Mutating a nanobody against a glutaredoxin domain

The target is a glutaredoxin domain-containing protein from the Terrabacteria group, and the sequence used may be just one domain of it.

Target sequence: MSERTTNDDGSPAGDGVTVYGATWCHDTKRSRALLERVGVAYSFVDIDRDNAAGQWVERHNGGGRSIPVIVLPDGTSMTEPGDEELETALQAAGSLN

Starting nanobody (VHH) sequence: QVQLVESGGGLVQAGGSLRLSCAASGFTFSNAIMHWYRQAPGKEREWVAAIRVASGTTHYADSVKGRFTISRDNAKNTVYLQMNSLKPEDTAVYYCNVDDEDSIDPEDWYWGQGTQVTVSA

Predicted starting complex, target first:
């Protein structure tokens, strides 16, 4: 059983919510704060410390390292979502506790 | 009470330079991250640069890389933004911001009043 947050190619390795971002980024912090407020567990991937993950974000976004990128268990992904958009997607994916 | 006071703004011709300062008080900087943001009239506030106060690690928006440099003087609790090769598109109110890298709570974000930068063609 893998305990890794990301695969060698930077993609999400687990079944939960994965947040790609940076600790200095306000938008990353806002989305993490929402996840914690609604009680959703997530794995945080710091793209400043994980170059493969940063490259995955670039490929995923079609260029550029726009963050956060949030990947849900159903495969849904969002780049820089607002709180309402994120909460709606979490409900649809069955991630809300 | 955390206070952030920006200074150094003004009118400058395209291609010119300005140095902004942000003097901070009332906050411990041990794990602080300081940012510069800017907001042009009618537009959303845009992130410009960040610096980890303790380590000096810096980050820049693509639009300013190579032209702007963020730096710090921890003895004065002051962060600087050196702006070179200024363009009319850089015209905005520039805001200093501080938060704690260890906190994701937006209530821990503190903002200054801003300083106007105007770049004429």
């Amino acid at each position: 059983m893998s305990e890794r947050t990301t695969n060698d190619d930077g993609s999400p390795a687990g079944d939960g919510v994965t947040v790609y971002g940076a600790t200095w980024c306000h938008d990353t912090k806002r989305s993490r704060a929402l996840l914690e407020r609604v009680g959703v567990a997530y794995s945080f991937v710091d793209i400043d410390r994980d170059n493969a993950a940063g490259q995955w974000v670039e490929r995923h976004n079609g260029g550029g390292r726009s963050i956060p990128v949030i990947v849900l268990p159903d495969g849904t992904s969002m780049t820089e979502p607002g709180d309402e958009e994120l909460e709606t997607a979490l409900q649809a994916a069955g991630s809300l506790n | 009470q955390v206070q952030l006071v920006e200074s150094g703004g003004g009118l400058v011709q395209a291609g010119g330079s300005l140095r902004l300062s942000c003097a901070a008080s009332g906050f411990t900087f041990s794990n602080a991250i300081m940012h510069w943001y800017r907001q042009a009239p009618g537009k959303e506030r845009e992130w410009v640069a960040a610096i980890r106060v303790a380590s000096g690690t810096t980050h820049y928006a693509d639009s300013v890389k190579g032209r702007f440099t963020i730096s710090r003087d921890n003895a004065k609790n002051t962060v600087y933004l050196q702006m070179n090769s200024l363009k009319p598109e850089d015209t905005a109110v520039y805001y200093c911001n501080v938060d704690d890298e260890d906190s994701i709570d937006p209530e821990d974000w503190y903002w200054g009043q801003g300083t106007q930068v105007t770049v004429s063609a």

The site on the target combines loop residues, notably Thr23 and Trp24, with a helical stretch that presents His26, Asp27, Lys29, Arg30, Arg32, Ala33 and Glu36. Both chains are numbered sequentially, without an antibody numbering scheme. All structures and outcomes here are computational predictions, and none has been confirmed by experiment.

In the starting model, the binder's Ile33, Trp47 and His59 surround target Trp24, while its His35, Tyr37, Asn97, Asp99, Trp109 and Trp111 meet target His26. The binder's CDR3 loop also reaches target Thr23 and runs along the helix. Each trial mutates the incumbent, the best design up to that point, and is compared with it.

1. His59Leu/Trp109Tyr is disfavored by the calculation. In the incumbent, CDR2 His59 hydrogen-bonds to and rests against target Trp24, and CDR3 Trp109 covers target His26, Lys29 and Arg30. Leucine has no ring or side-chain hydrogen bond to offer, and tyrosine has less surface than tryptophan. Either loss could matter, but the variant cannot be placed reliably on the target. The starting design stays.

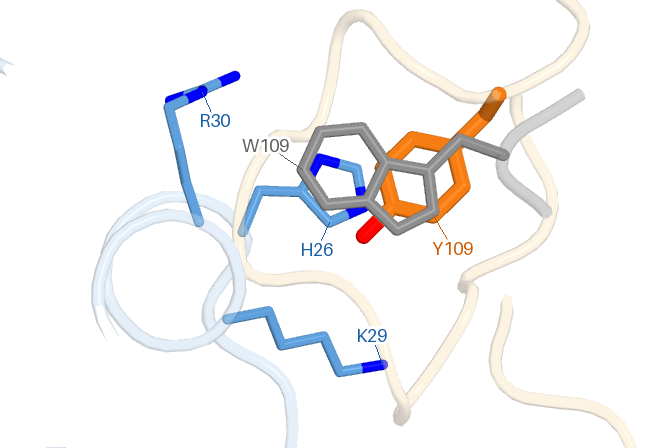
Trp109Tyr overlaid on the earlier pose near target His26, Lys29 and Arg30, with the old side chain gray, the new one orange and target residues blue. Only one of the repeated predictions is pictured each time, with dashes for its possible hydrogen bonds; some don't hold up in repeat predictions, and the text doesn't count them.

2. Ile33Val/Pro106Glu leaves predicted affinity about level. At CDR1 position 33, valine keeps isoleucine's contact with target Trp24 despite being a carbon shorter. In CDR3, Pro106 lies against target Ala33, whereas glutamate only grazes target Arg30, with no salt bridge. The pair is tolerated but not carried forward.

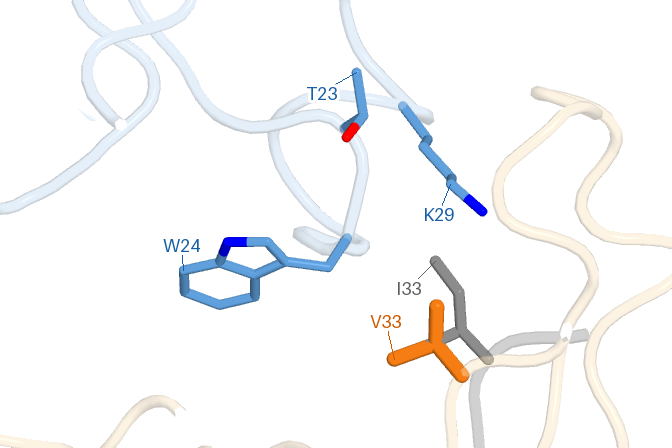
Ile33Val beside target Thr23, Trp24 and Lys29.

3. With Ile33Val/Ser103Gly, predicted affinity falls. The incumbent's Ile33 touches target Trp24, and its CDR3 Ser103 makes a backbone hydrogen bond to target Lys29; the variant has no dependable binding geometry. Since Val33 is tolerated in trial 2, suspicion falls on the glycine, which keeps the backbone atoms but may loosen the loop. The incumbent stands.

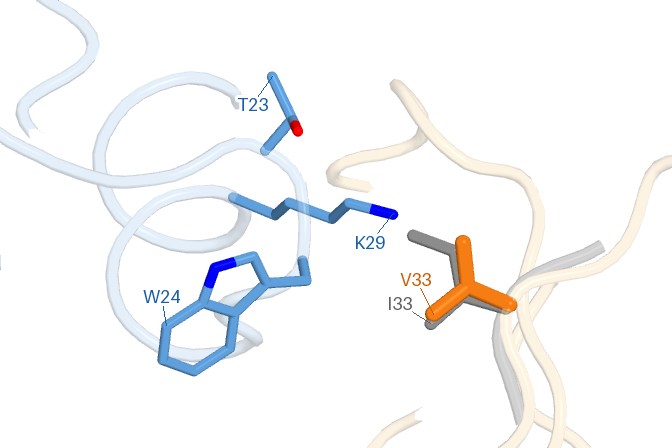
Ile33Val laid onto the earlier pose, with target Thr23, Trp24 and Lys29.

4. The calculation disfavors Asp99Tyr/Trp109Thr. Binder Asp99, in CDR3, hydrogen-bonds to target His26 and forms a salt bridge with target Lys29. Tyrosine removes that negative charge, while threonine is far too small to cover the same residues as Trp109 does. The variant's placement is uncertain, and the mutations cannot be judged separately. Neither is kept.

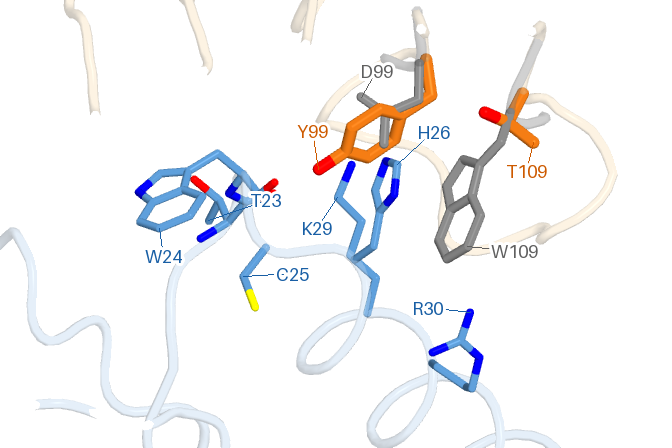
Asp99Tyr/Trp109Thr on the earlier pose, around target Trp24, His26, Lys29 and Arg30.

5. Predicted affinity falls sharply with His35Thr/Trp109Lys. Both original binder residues touch target His26, with His35 reaching it from CDR1. Lysine at 109 would replace a broad ring with a positive charge beside target Lys29 and Arg30, so repulsion is plausible, though the threonine may also contribute. No trustworthy complex emerges, and the pair is dropped.

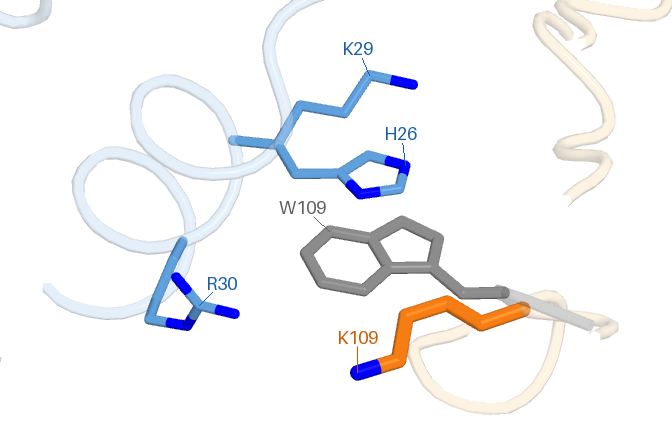
Trp109Lys superposed on the earlier pose, facing target His26, Lys29 and Arg30.

6. Ile33Met/Pro106Gly lowers predicted affinity. Binder Ile33 and Pro106 provide compact nonpolar contacts with target Trp24 and Ala33, respectively. Methionine is longer and more flexible than isoleucine, and glycine frees a backbone that proline restrains. Added flexibility may be the cost, but the model is too uncertain to show new contacts. The starting design remains the incumbent.

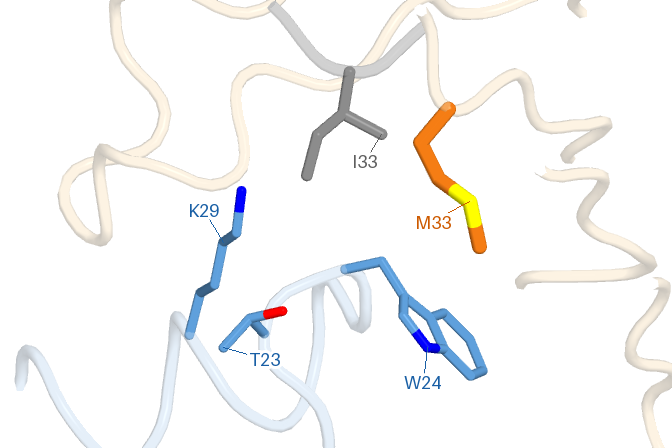
Ile33Met near target Thr23, Trp24 and Lys29.

7. Arg52Lys/Asp100Glu raises predicted affinity. In CDR2, Arg52 only brushes target Thr23 and Trp24, whereas Lys52 settles against Trp24, perhaps because its slimmer end fits more easily beside the ring. CDR3 Glu100 preserves aspartate's backbone hydrogen bond to target Lys29, although the bond from binder Ser103 to that lysine disappears. The clearest gain in contact is at 52, but neither mutation is tested alone. Both enter the new incumbent.

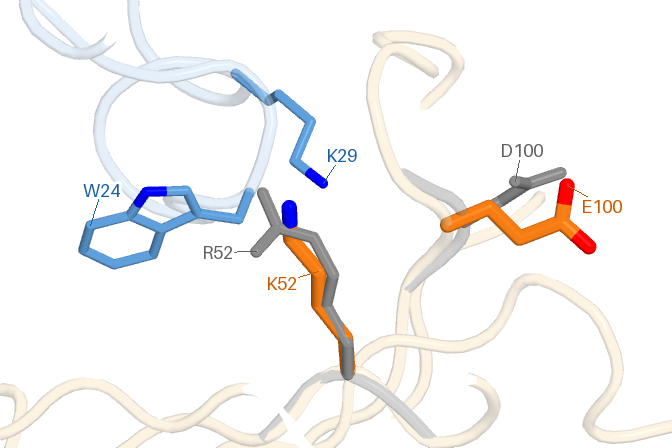
Arg52Lys/Asp100Glu with target Trp24 and Lys29, the old binder laid onto the new pose.

8. Asp99Pro/Asp102Gly is strongly disfavored by the calculation. Binder Asp99 engages target His26 and Lys29. In this incumbent, CDR3 Asp102 lies against target Thr23, hydrogen-bonds to it backbone to backbone, and forms a salt bridge with target Arg32. The mutations remove both acids from opposite a basic helix and alter the loop's flexibility. The variant has no reliable pose and is discarded.

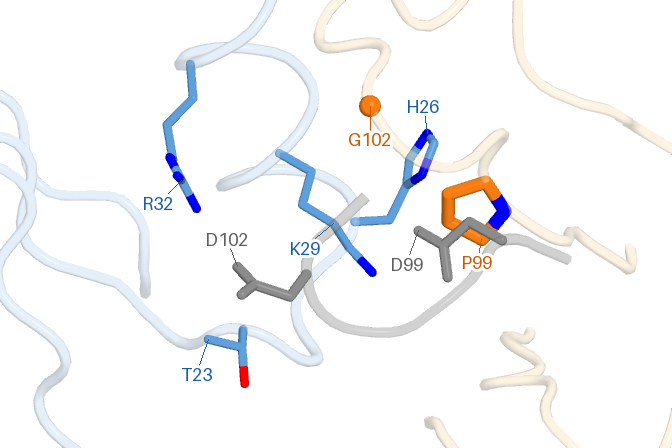
Asp99Pro/Asp102Gly placed on the earlier pose, with target Thr23, His26, Lys29 and Arg32.

9. For His59Ile/Glu101Met, predicted affinity falls steeply. Binder His59 sits against target Trp24, and CDR3 Glu101 touches and hydrogen-bonds to target Thr23. Methionine is a poor substitute for a carboxylate as a hydrogen-bond partner. Isoleucine, like leucine earlier, removes the ring at 59, hinting that a flat side chain suits Trp24. With no credible docking to inspect, both explanations remain inferences. The incumbent is unchanged.

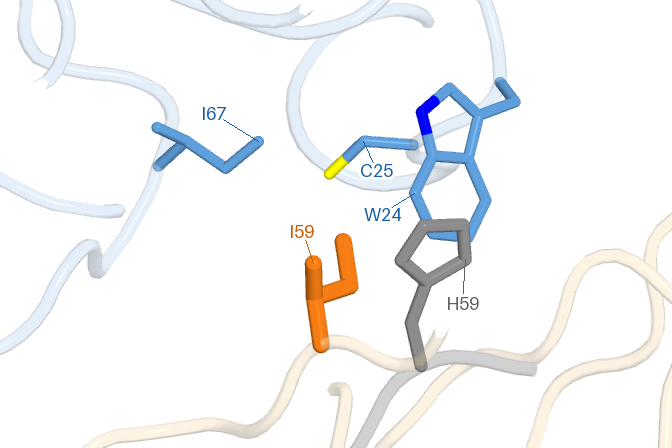
His59Ile alongside target Trp24, Cys25 and Ile67.

10. The calculation heavily disfavors Asp102Asn/Ile104Gln. CDR3 Ile104 lies along the target helix, touching Ala33 and the side chains' neighborhood at Lys29, Arg32 and Glu36. Long charged residues have nonpolar stems, so this surface can suit a hydrophobic partner. Glutamine puts a polar amide there, while asparagine at 102 gives up the charge that pairs with target Arg32. The complex is no longer modelled convincingly, and neither mutation is retained.

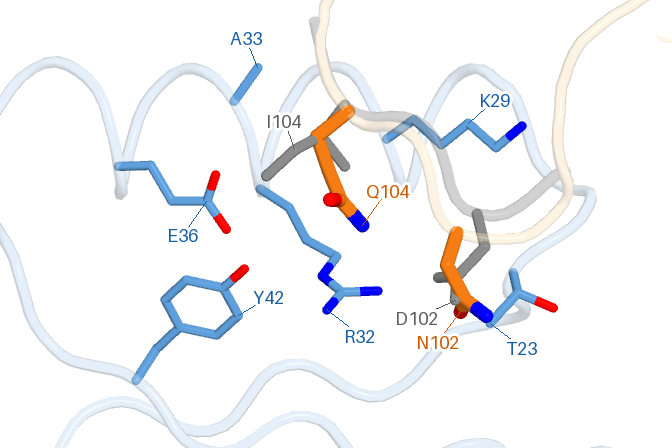
Asp102Asn/Ile104Gln near target Thr23, Lys29, Arg32, Ala33 and Glu36.

11. Thr57Ser/Asn97Met is favored by the calculation. CDR2 position 57 makes no consistent target contact with either residue. CDR3 Asn97, which hydrogen-bonds to target His26 in the starting design, hardly reaches it in the incumbent. The longer, flexible Met97 rests against that ring, while binder Trp111 loses contact with it. Methionine is the likelier source of the gain, though an indirect effect of serine is possible. Both are carried forward.

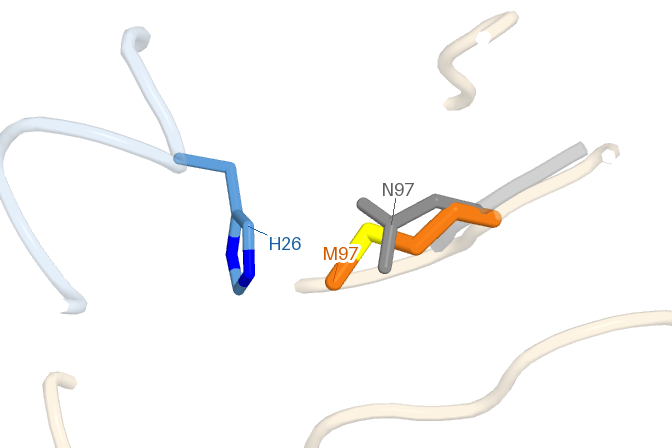
Asn97Met next to target His26.

12. Ser103Arg/Ile104Phe brings a large fall in predicted affinity. Arg103, like serine, only skims target Lys29, and Phe104 touches the same helix residues as isoleucine. The losses appear elsewhere: binder His35 leaves target His26, and binder Tyr37 loses both its packing and its hydrogen bond with target Asp27. A bulkier residue at 104 may shift the binder, or arginine may sit poorly near the basic helix. The incumbent holds.

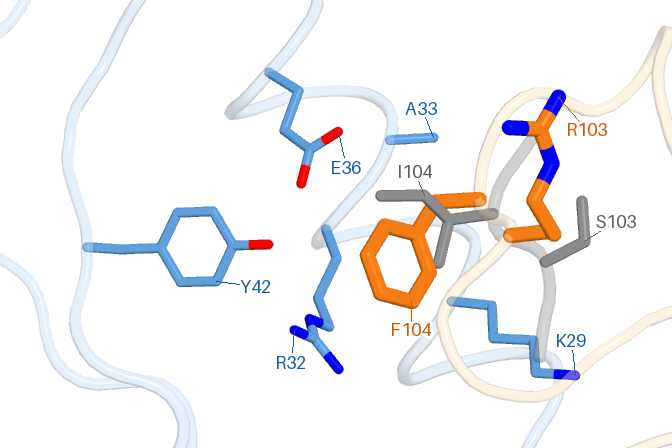
Ser103Arg/Ile104Phe by target Lys29, Arg32, Ala33 and Glu36.

13. Met97Tyr/Trp109Tyr is markedly disfavored by the calculation. Tyr97 keeps the contact with target His26 and adds a hydrogen bond, but binder Asp99 loses its own bond to that histidine. Tyr109 still touches target His26 and Lys29 but misses Arg30 and Ala33, which tryptophan now reaches. The contact of binder His35 with His26 and the hydrogen bond from binder Tyr37 to target Asp27 also go. One new bond apparently cannot offset a disturbed network, and the pair is set aside.

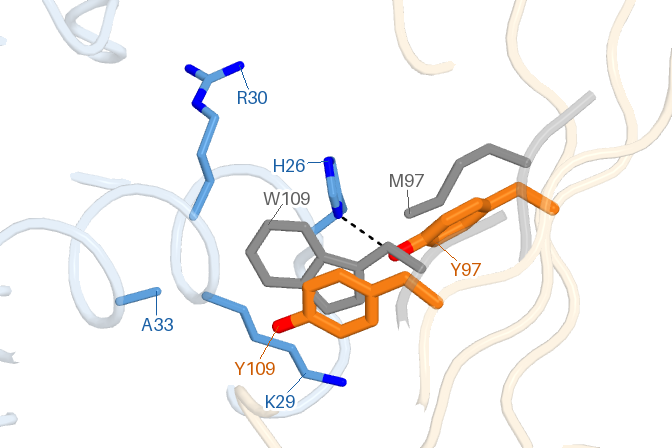
Met97Tyr/Trp109Tyr around target His26, Lys29, Arg30 and Ala33.

14. Predicted affinity falls with Lys52Phe/Ile104Tyr. Phe52 makes fuller contact with target Trp24 than Lys52, which by now only grazes it. Tyr104 gains a hydrogen bond to target Arg32 but no longer reaches Glu36. Meanwhile, binder His35 parts from target His26, and binder Trp109 from target Ala33. As in trial 12, a ring at 104 accompanies losses elsewhere, suggesting a poor fit. Neither mutation is adopted.

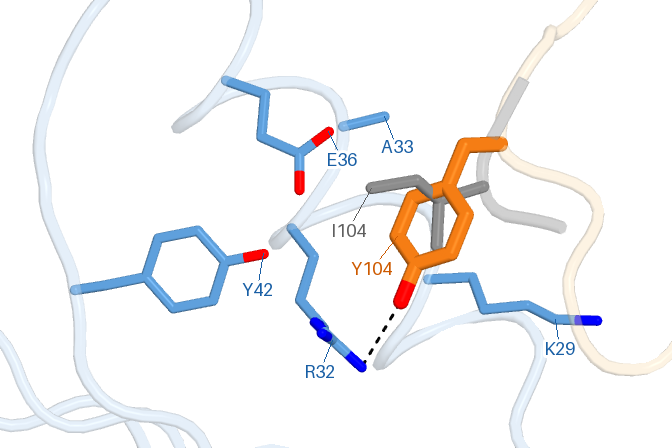
Ile104Tyr with target Lys29, Arg32, Ala33 and Glu36.

15. The calculation strongly disfavors Lys52Gly/Ile104Trp. Glycine removes the binder side chain that lightly touches target Trp24, and tryptophan puts a still larger ring where isoleucine fits the target helix. Crowding at 104 would agree with the phenylalanine and tyrosine results, but the variant's position is unresolved and glycine may share the responsibility. The incumbent stays.

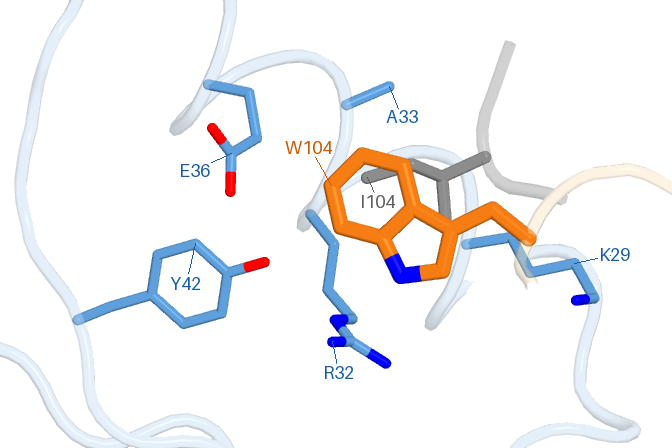
Ile104Trp beside target Lys29, Arg32, Ala33 and Glu36.

16. With His35Arg/Glu101Arg, predicted affinity falls a long way. Binder His35 contacts target His26, and binder Glu101 hydrogen-bonds to target Thr23. Arginine may be too long for the first spot, and it reverses the charge at the second. Both mutations add positive charge near an already basic surface. The prediction yields no dependable arrangement, and the pair is rejected.

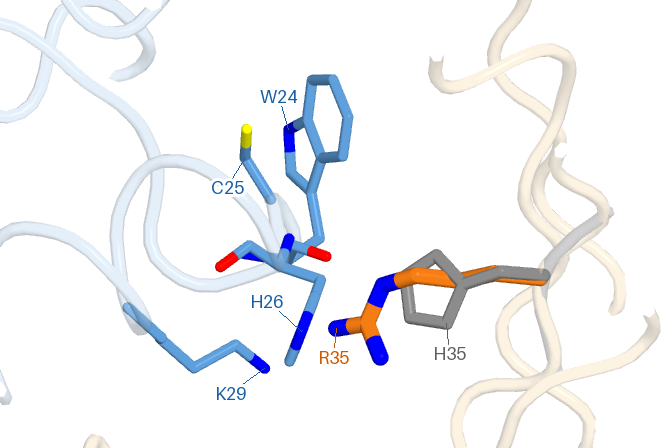
His35Arg overlaid on the earlier pose, with target Trp24, Cys25, His26 and Lys29.

17. Asp99Glu/Ile104Val is heavily disfavored by the calculation. Glu99 keeps the hydrogen bond to target His26 and the salt bridge to target Lys29, now also lying against that lysine, and binder Glu101 gains a backbone hydrogen bond to it. However, the shorter Val104 misses target Ala33, binder His35 loses target His26, and binder Tyr37 loses target Asp27. These chemically conservative mutations suggest that side-chain length matters at one or both positions. Neither is kept.

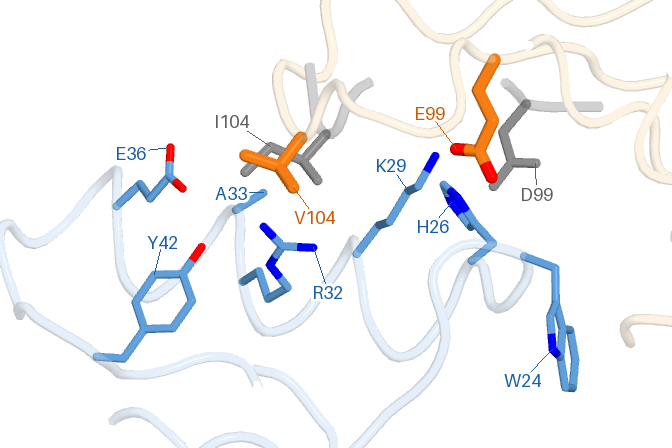
Asp99Glu/Ile104Val among target His26, Lys29, Arg32, Ala33 and Glu36.

18. Predicted affinity rises with His35Asn/His59Trp. Asn35 has only a marginal contact with target His26, less than histidine makes. Trp59 keeps the contact with target Trp24 and offers it a broader aromatic surface. Binder Ala50 now touches Trp24 too, and binder Asp102 regains its backbone hydrogen bond with target Thr23. Better enclosure of Trp24 is a plausible explanation, consistent with the leucine and isoleucine results at 59, although asparagine may also help. Both mutations join the incumbent.

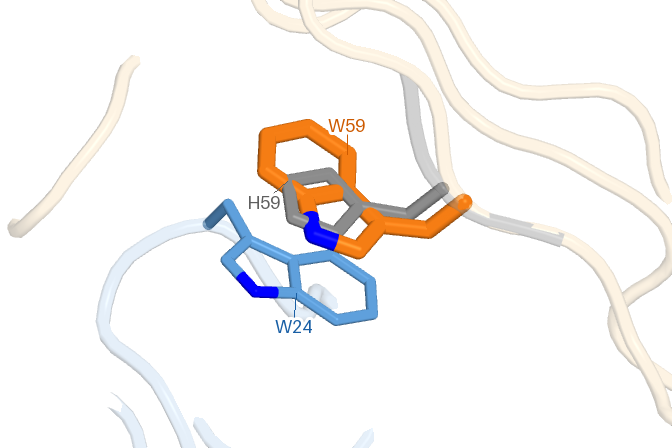
His59Trp against target Trp24.

19. Glu101Tyr/Asp102Glu makes predicted affinity fall sharply. Both new residues preserve the packing and hydrogen bonds with target Thr23, and Tyr101 also reaches target Trp24. Binder Asp62 gains a hydrogen bond to the backbone of target Arg65, while binder Trp109 loses target Ala33. These contacts do not explain so large a drop, though the lost charge at 101 could contribute. The incumbent is retained.

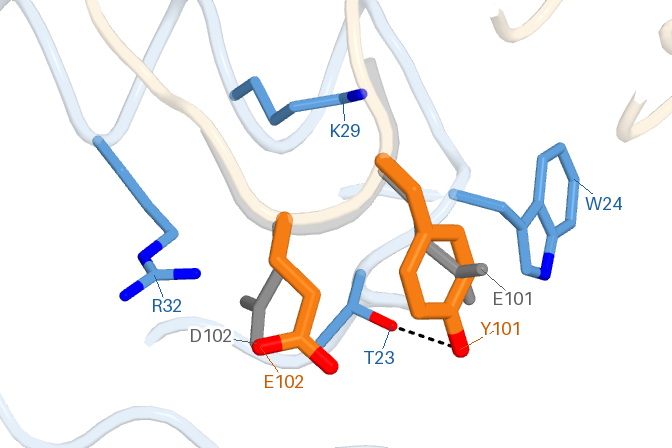
Glu101Tyr/Asp102Glu near target Thr23, Trp24, Lys29 and Arg32.

The best design overall comes from trial 18 and carries His35Asn/Arg52Lys/Thr57Ser/His59Trp/Asn97Met/Asp100Glu. The calculation favors it strongly over the starting design and models its interface with confidence.

Final sequence: QVQLVESGGGLVQAGGSLRLSCAASGFTFSNAIMNWYRQAPGKEREWVAAIKVASGSTWYADSVKGRFTISRDNAKNTVYLQMNSLKPEDTAVYYCMVDEEDSIDPEDWYWGQGTQVTVSA

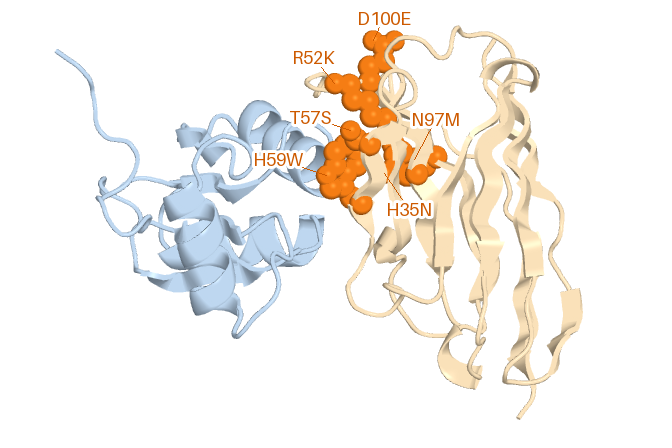
The whole final complex, with the target pale blue, the binder pale orange and the side chains that differ from the start as orange spheres.

Because the mutations come in pairs, what this target wants from a binder must be inferred from patterns. Around target Trp24, the predictions favor a nonpolar enclosure of binder Ile33, Trp47, Ala50 and Trp59, with an aromatic residue at 59 preferred to an aliphatic one. At target His26, they favor flexible Met97 and broad Trp109, which also spans Lys29, Arg30 and Ala33, while binder Tyr37 contacts His26 and hydrogen-bonds to target Asp27.

Along the target helix and Thr23, the predictions favor an acidic CDR3 with one well-sized hydrophobic residue. Binder Asp99 links target His26 and Lys29, Glu100 bonds to Lys29 through its backbone, Glu101 and Asp102 hold Thr23, and Ile104 fits against the helix. They disfavor variants that replace Asp99, Glu101 or Asp102, shrink Trp109, add positive charge or glycine to CDR3, or make position 104 aromatic, polar or shorter. Above all, they favor keeping this network intact over gaining a single contact at its expense.